Designing a minibinder for a bacterial phasin

The target is a phasin, one of the proteins that coat polyester storage granules in bacteria, and the sequence shown may be a single domain of it. The binding site is a largely hydrophobic surface spanning two helical stretches and the loop between them.

Target sequence: MMDQKKVFKQMIDFQKTTFDNSFSAMTTLQEQGEKMMTAFLDQAAFLPDEGKAAVKKWIDAYKDGRTKFKEAVDENFKKVEAYFSDTE

Starting binder, 76 residues: SADAQQLQQMANFFGELIAMAAARKRANGGRLSPEDRRDLEEFDRVLTRFIEGAKDSPRIQAEFRQLRSEVRALLQ

Predicted structure:
């Protein structure tokens, strides 16, 4: 009893799961690098304070951008899921 | 040394930050905002210090030089 709309929904579910797993793995690696960089900057006497502050600011912006990107992708999946639920 | 792996991870992360700046410059008609320009000038200074500190690892030093070259290209 599987029709093309159910097949497309299964493909969308697979894409969502694939994205979530890939994003989680990437986030874990990025968070490790961000943590190490922040700890290094806190103890790097050879770096000027203004440079440390600039790098830390961009680390925070990078984290915020990653979060906003995930939210945007999640919202797109919700829209697609709702469309196929309405046509089932 | 143990610091070489740490320096490599830092170089990789700087590459990601520079990619963010490049994307913003492209989105802004090829222009940097005054704030981004100031911050990239600080990155140039930080990268110079990493280049000086990586003398024992010429491959890593070359990577930081490449990153600084990319920052300077954006500042043009």
């Amino acid at each position: 009893m599987m029709d093309q709309k159910k097949v497309f929904k299964q493909m969308i579910d697979f894409q969502k799961t694939t994205f979530d797993n890939s994003f989680s793995a990437m986030t874990t690696l990025q968070e490790q690098g961000e943590k190490m960089m922040t700890a290094f900057l806190d103890q790097a006497a050879f770096l000027p304070d203004e440079g440390k502050a600039a790098v830390k600011k961009w680390i925070d912006a990078y984290k915020d951008g990653r979060t906003k990107f995930k939210e945007a992708v999640d919202e797109n999946f919700k829209k697609v899921e709702a469309y196929f639920s309405d046509t089932e | 040394s143990a610091d070489a792996q740490q320096l490599q991870q830092m170089a990789n992360f700087f590459g990601e930050l520079i990619a963010m700046a490049a994307a913003r410059k492209r989105a802004n008609g090829g222009r940097l905002s005054p704030e981004d320009r100031r911050d990239l000038e600080e990155f140039d200074r930080v990268l110079t210090r990493f280049i000086e500190g990586a003398k024992d690892s010429p491959r890593i030093q070359a990577e930081f030089r490449q990153l600084r070259s990319e920052v300077r290209a954006l500042l043009q």

The binder meets this site with its first two helices. Each candidate mutates the best binder so far, called the parent sequence, and is compared with it. Residues belong to the binder unless identified as the target's. All structures and outcomes here are computed, and none comes from an experiment.

1. What happens with D39→M and L40→V in helix 2? Prediction: Binding is much weaker. In the parent sequence, D39 forms a salt bridge with target K57 and a hydrogen bond to target W58, while L40 lies against that same ring. The candidate has no reliable bound structure. Losing the charge and shortening the leucine could both contribute.

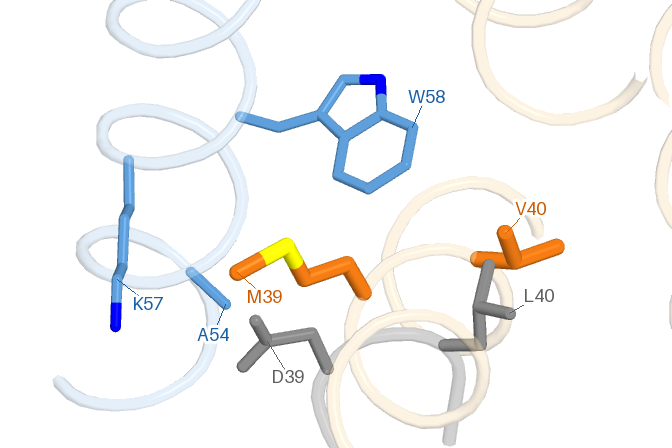
D39→M and L40→V beside target A54, K57 and W58, with old side chains in gray, new ones in orange and target residues in blue. The close-ups each come from a single predicted structure, whose polar contacts are dashed; the text goes by what most predictions agree on, which may be fewer bonds.

2. How do Q6→F in helix 1 and R49→V in helix 2 affect binding? Prediction: It becomes much stronger, and this candidate is the new parent sequence. Q6 touched target M36, whereas F6 nestles among target M37, F40, L41, A44 and F46 as the binder shifts position. V49 keeps contact with target F46 and L47 but gives up a backbone hydrogen bond. An aromatic ring plausibly suits the hydrophobic patch better than a polar amide, though neither mutation is tested alone.

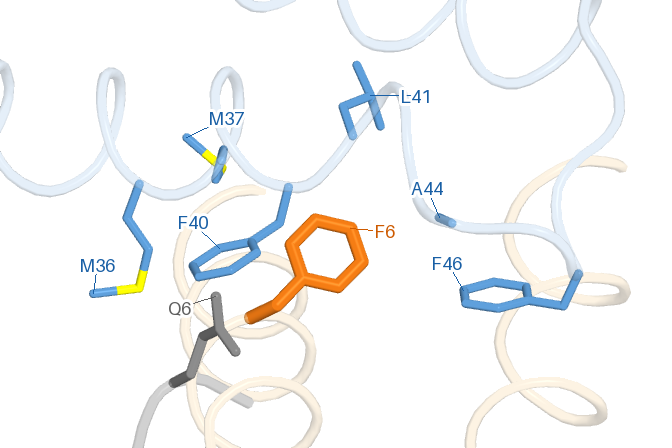
Q6→F with target M36, M37, F40, L41, A44 and F46.

3. What follows from F6→I and F13→W, both in helix 1? Prediction: Much weaker binding results. F13 had fitted among target M37, W58, I59 and Y62, bridging both helical stretches, and now no convincing complex emerges. Tryptophan may be too bulky there, although the branched isoleucine at position 6 could also be responsible.

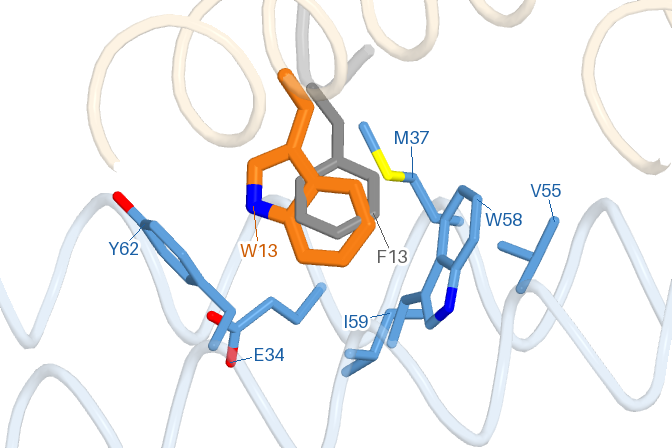
F13→W with target E34, M37, V55, W58, I59 and Y62.

4. How does the binder respond to F6→D and F43→D? Prediction: It binds far more weakly. The two rings had covered the patch around target F40 and, from helix 2, target W58. The candidate cannot be placed with confidence, probably because burying negative charges against nonpolar surfaces is costly.

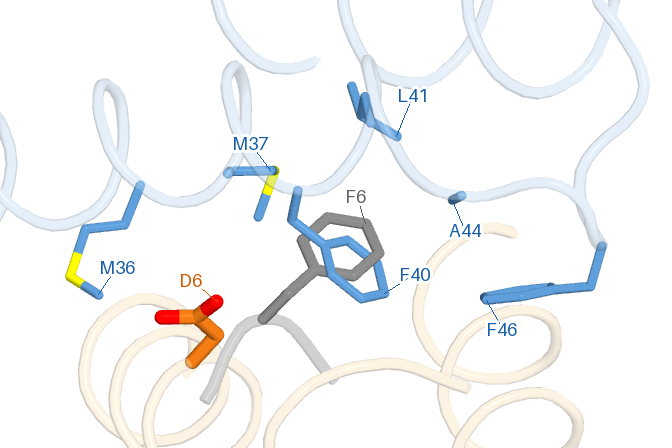
F6→D with target M36, M37, F40, L41, A44 and F46.

5. What do L7→K and F14→L do in helix 1? Prediction: They weaken binding greatly. In the parent sequence, L7 touches target F46, and F14 rests against target V55 and W58. The candidate finds no dependable way to dock. Either a charge beside the target's aromatic ring or reduced coverage from position 14 might explain this.

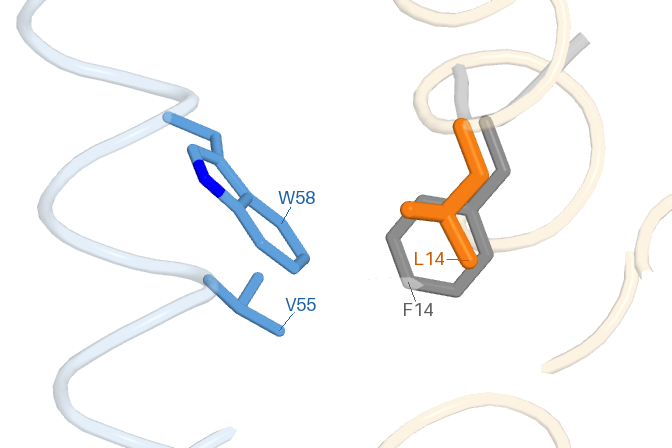
F14→L overlaid on the parent sequence's pose, with target V55 and W58.

6. What about Q5→A with L7→I, near the start of helix 1? Prediction: Binding is far weaker. Q5 only grazed target M36 and L7 leaned on target F46, yet the candidate has no trustworthy bound arrangement. These modest contacts do not explain so large an effect.

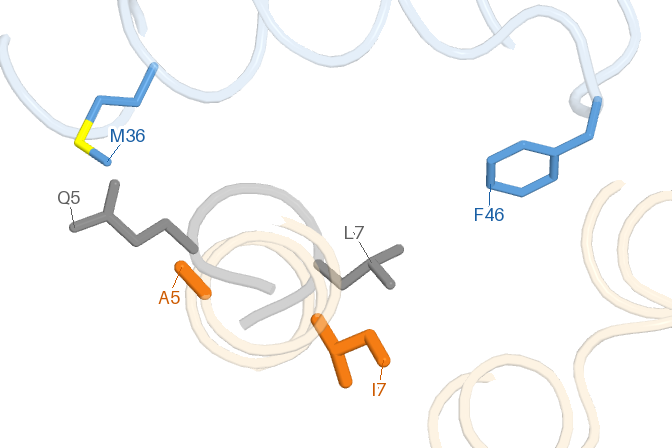
L7→I and Q5→A with target M36 and F46.

7. Where do F43→M and V49→R, both in helix 2, leave the design? Prediction: Binding is stronger, so the candidate becomes the parent sequence. The restored R49 hydrogen-bonds to the backbone of target F46 and lies along the target loop through L47 and P48. M43 touches target W58, as F43 did. Elsewhere, D39 gains a hydrogen bond to target W58 and V46 reaches target L47, while F6 loses target F46 and F14 loses target V55. The added hydrogen bonds may help, as may methionine's flexibility, but their shares cannot be separated.

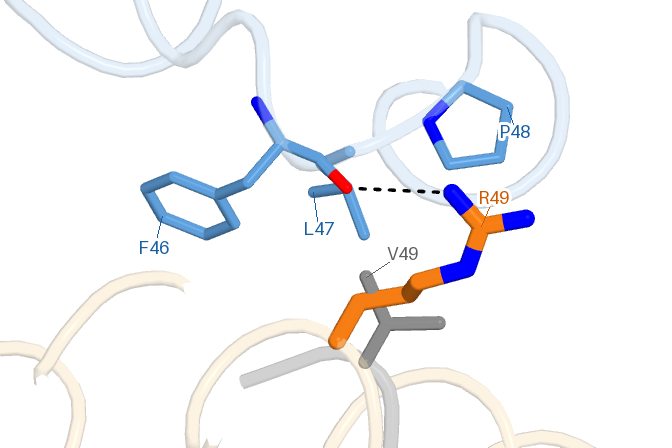
V49→R with target F46, L47 and P48.

8. How does a candidate with F6→V and R49→W compare? Prediction: Binding is about the same, and the parent sequence stays. V6 reaches only target F40, which L7 now also touches. W49 loses the backbone hydrogen bond but spreads over target L47, P48, E50 and G51. The new contacts may offset those lost.

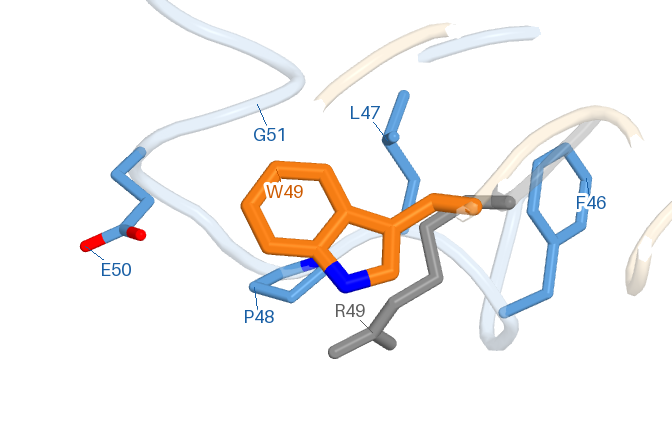
R49→W with target F46, L47, P48, E50 and G51.

9. What is the effect of E16→A in helix 1 and V46→A in helix 2? Prediction: The pair makes binding much weaker. E16 had hydrogen-bonded to target Y62, and V46 had sat between target L47 and W58. Alanine's side chain cannot form that bond and fills less space, and either loss may be why no well-defined complex appears.

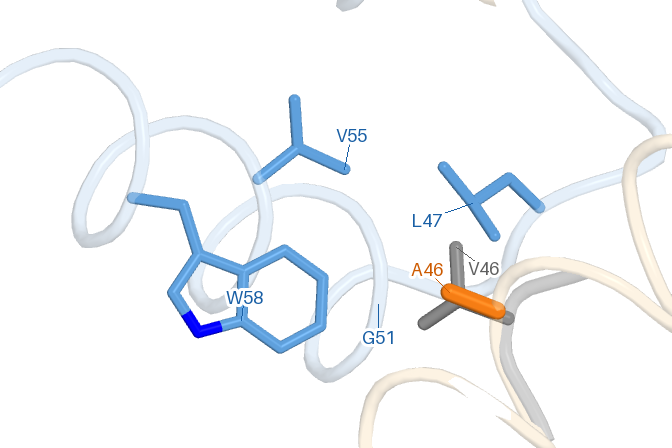
V46→A overlaid on the parent sequence's pose, with target L47, G51, V55 and W58.

10. What if helix 1 takes two tyrosines, L7→Y and L17→Y? Prediction: Binding weakens. Y7 meets target F40 and F46, where leucine only brushed the latter, and Y17 keeps the contact with target W58. However, Q5, F6 and M10 lose target M36, L41 and V55, respectively. The larger rings may disturb the fit of their neighbours.

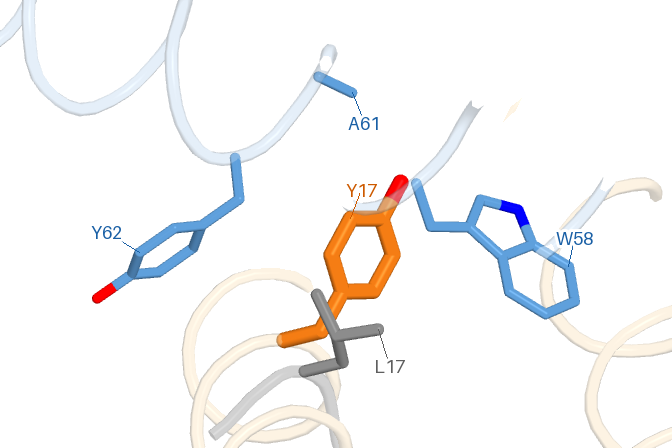
L17→Y with target W58, A61 and Y62.

11. How does F13→Y fare together with E42→A in helix 2? Prediction: This candidate binds much more weakly. Y13 retains target M37 and Y62 but loses target W58 and I59. A42 still touches target W58 but cannot make glutamate's salt bridge to target K57, and D39 loses its hydrogen bond. A hydroxyl in a hydrophobic pocket and a missing charge pair are both plausible causes.

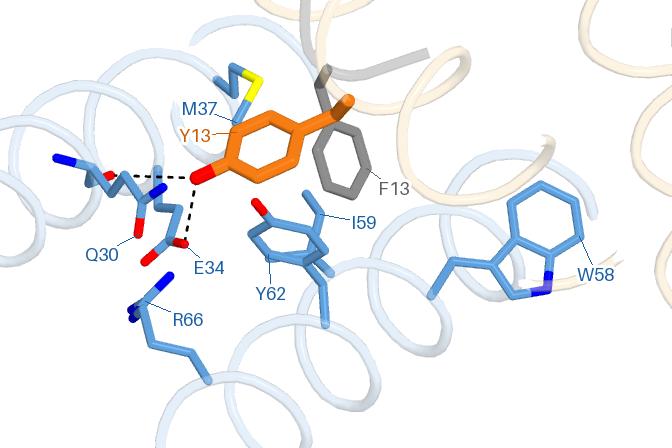
F13→Y with target Q30, E34, M37, W58, I59, Y62 and R66.

12. What comes of A2→L and F6→A at the start of helix 1? Prediction: Binding is essentially unchanged, and the parent sequence is kept. A6 touches just target M36 and F40. Meanwhile, L2 adds target F46 to alanine's contact with target F40, and L7 also reaches that residue. Nearby leucines seem able to make up for the missing ring.

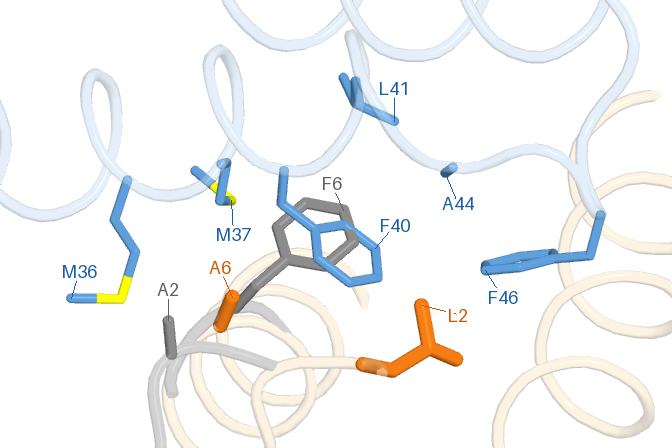
F6→A and A2→L with target M36, M37, F40, L41, A44 and F46.

13. What happens when F13→L and L17→F swap two side chains along helix 1? Prediction: The swap gives weaker binding. L13 loses target W58, while F17 keeps that contact and adds target I59. The hydrogen bonds from E16 to target Y62 and from D39 to target W58 both disappear. A ring one turn farther along apparently does not reproduce the original fit.

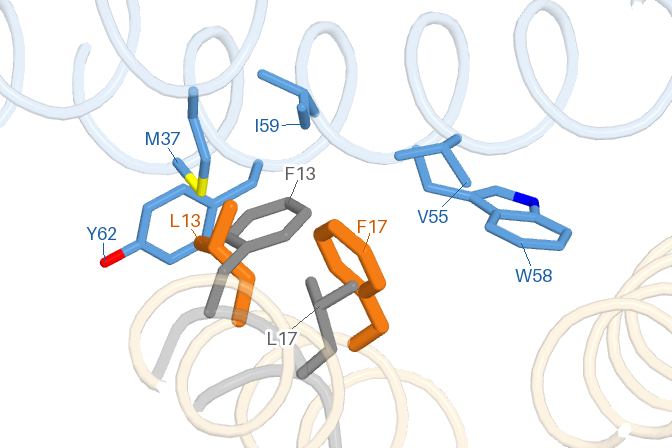
F13→L and L17→F with target M37, V55, W58, I59 and Y62.

14. How do L7→K and E16→F work in combination? Prediction: Far weaker binding follows. L7 had only skimmed target F46, and E16 had hydrogen-bonded to target Y62. The candidate's placement is now uncertain. Phenylalanine cannot replace that bond, and lysine may be ill suited to its nonpolar surroundings, as in candidate 5, though neither case isolates it.

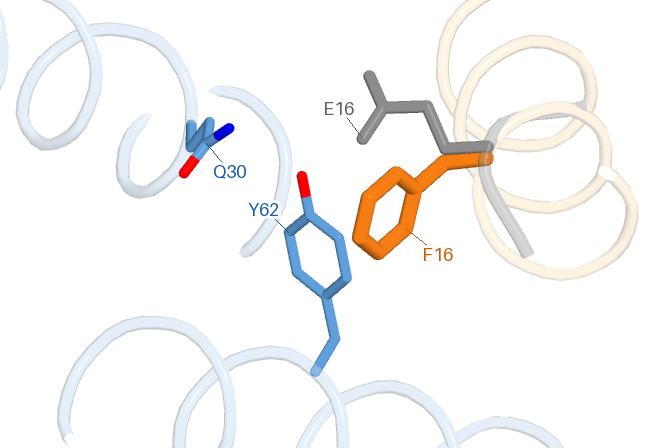
E16→F overlaid on the parent sequence's pose, with target Q30 and Y62.

15. What results from F13→S and L17→V? Prediction: Binding becomes much weaker. F13 had filled the space among target M37, W58, I59 and Y62, with L17 also against target W58. No credible bound structure remains, perhaps because a small polar serine and a shorter valine leave this hydrophobic surface poorly covered.

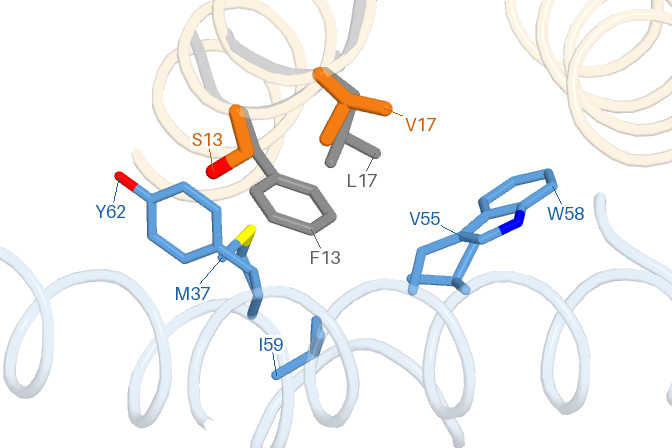
F13→S and L17→V overlaid on the parent sequence's pose, with target M37, V55, W58, I59 and Y62.

16. How does binding respond to F6→G and R49→Y? Prediction: It stays roughly level, and the parent sequence is retained. G6 hardly reaches target F40, but L7 and M10 both gain contact with it. Y49 rests on target L47 and P48 without arginine's backbone hydrogen bond. Neighbouring side chains again appear to compensate for a smaller residue at position 6.

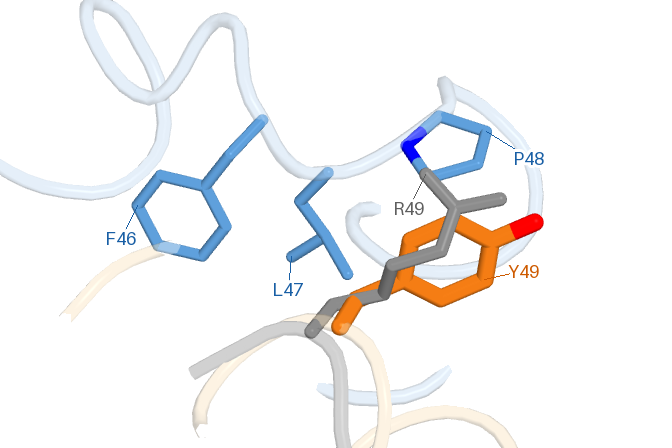
R49→Y with target F46, L47 and P48.

The best design overall is candidate 7, whose predicted binding is much stronger than that of the starting binder. It differs from the start only by Q6→F and F43→M, since position 49 returns to arginine.

Final sequence: SADAQFLQQMANFFGELIAMAAARKRANGGRLSPEDRRDLEEMDRVLTRFIEGAKDSPRIQAEFRQLRSEVRALLQ

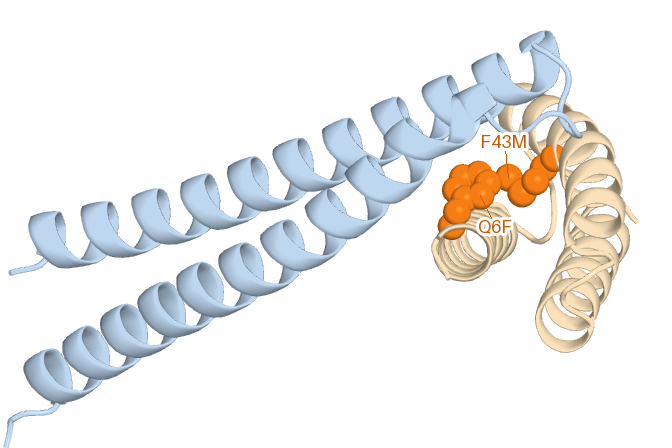
The whole final complex, with the target in pale blue, the binder in pale orange and the side chains changed by Q6→F and F43→M as orange spheres.

What does this target want from a binder? The predictions favor a close hydrophobic fit around target M37, W58, I59 and Y62. F13 sits at its centre, supported by M10, F14, L17, M20, M43 and V46. Every candidate replacing F13 has weaker predicted binding, although each carries a second mutation.

Near target F40, the predictions favor nonpolar coverage but allow it to come from different places. F6 supplies it in the final design, while valine, alanine and glycine are tolerated in candidates where L7 and other neighbours gain contacts. Along the target loop, F50 covers target F46 and L47, and R49 adds a backbone hydrogen bond, though candidates with tryptophan or tyrosine at position 49 do about as well.

Around this core, the predictions favor acidic D39 and E42 opposite target K57, and a hydrogen-bond partner such as E16 for target Y62. With the caution that all mutations come in pairs, they argue against removing those polar contacts, replacing L7, resizing F13 or L17, shrinking V46, or putting charges into the hydrophobic face.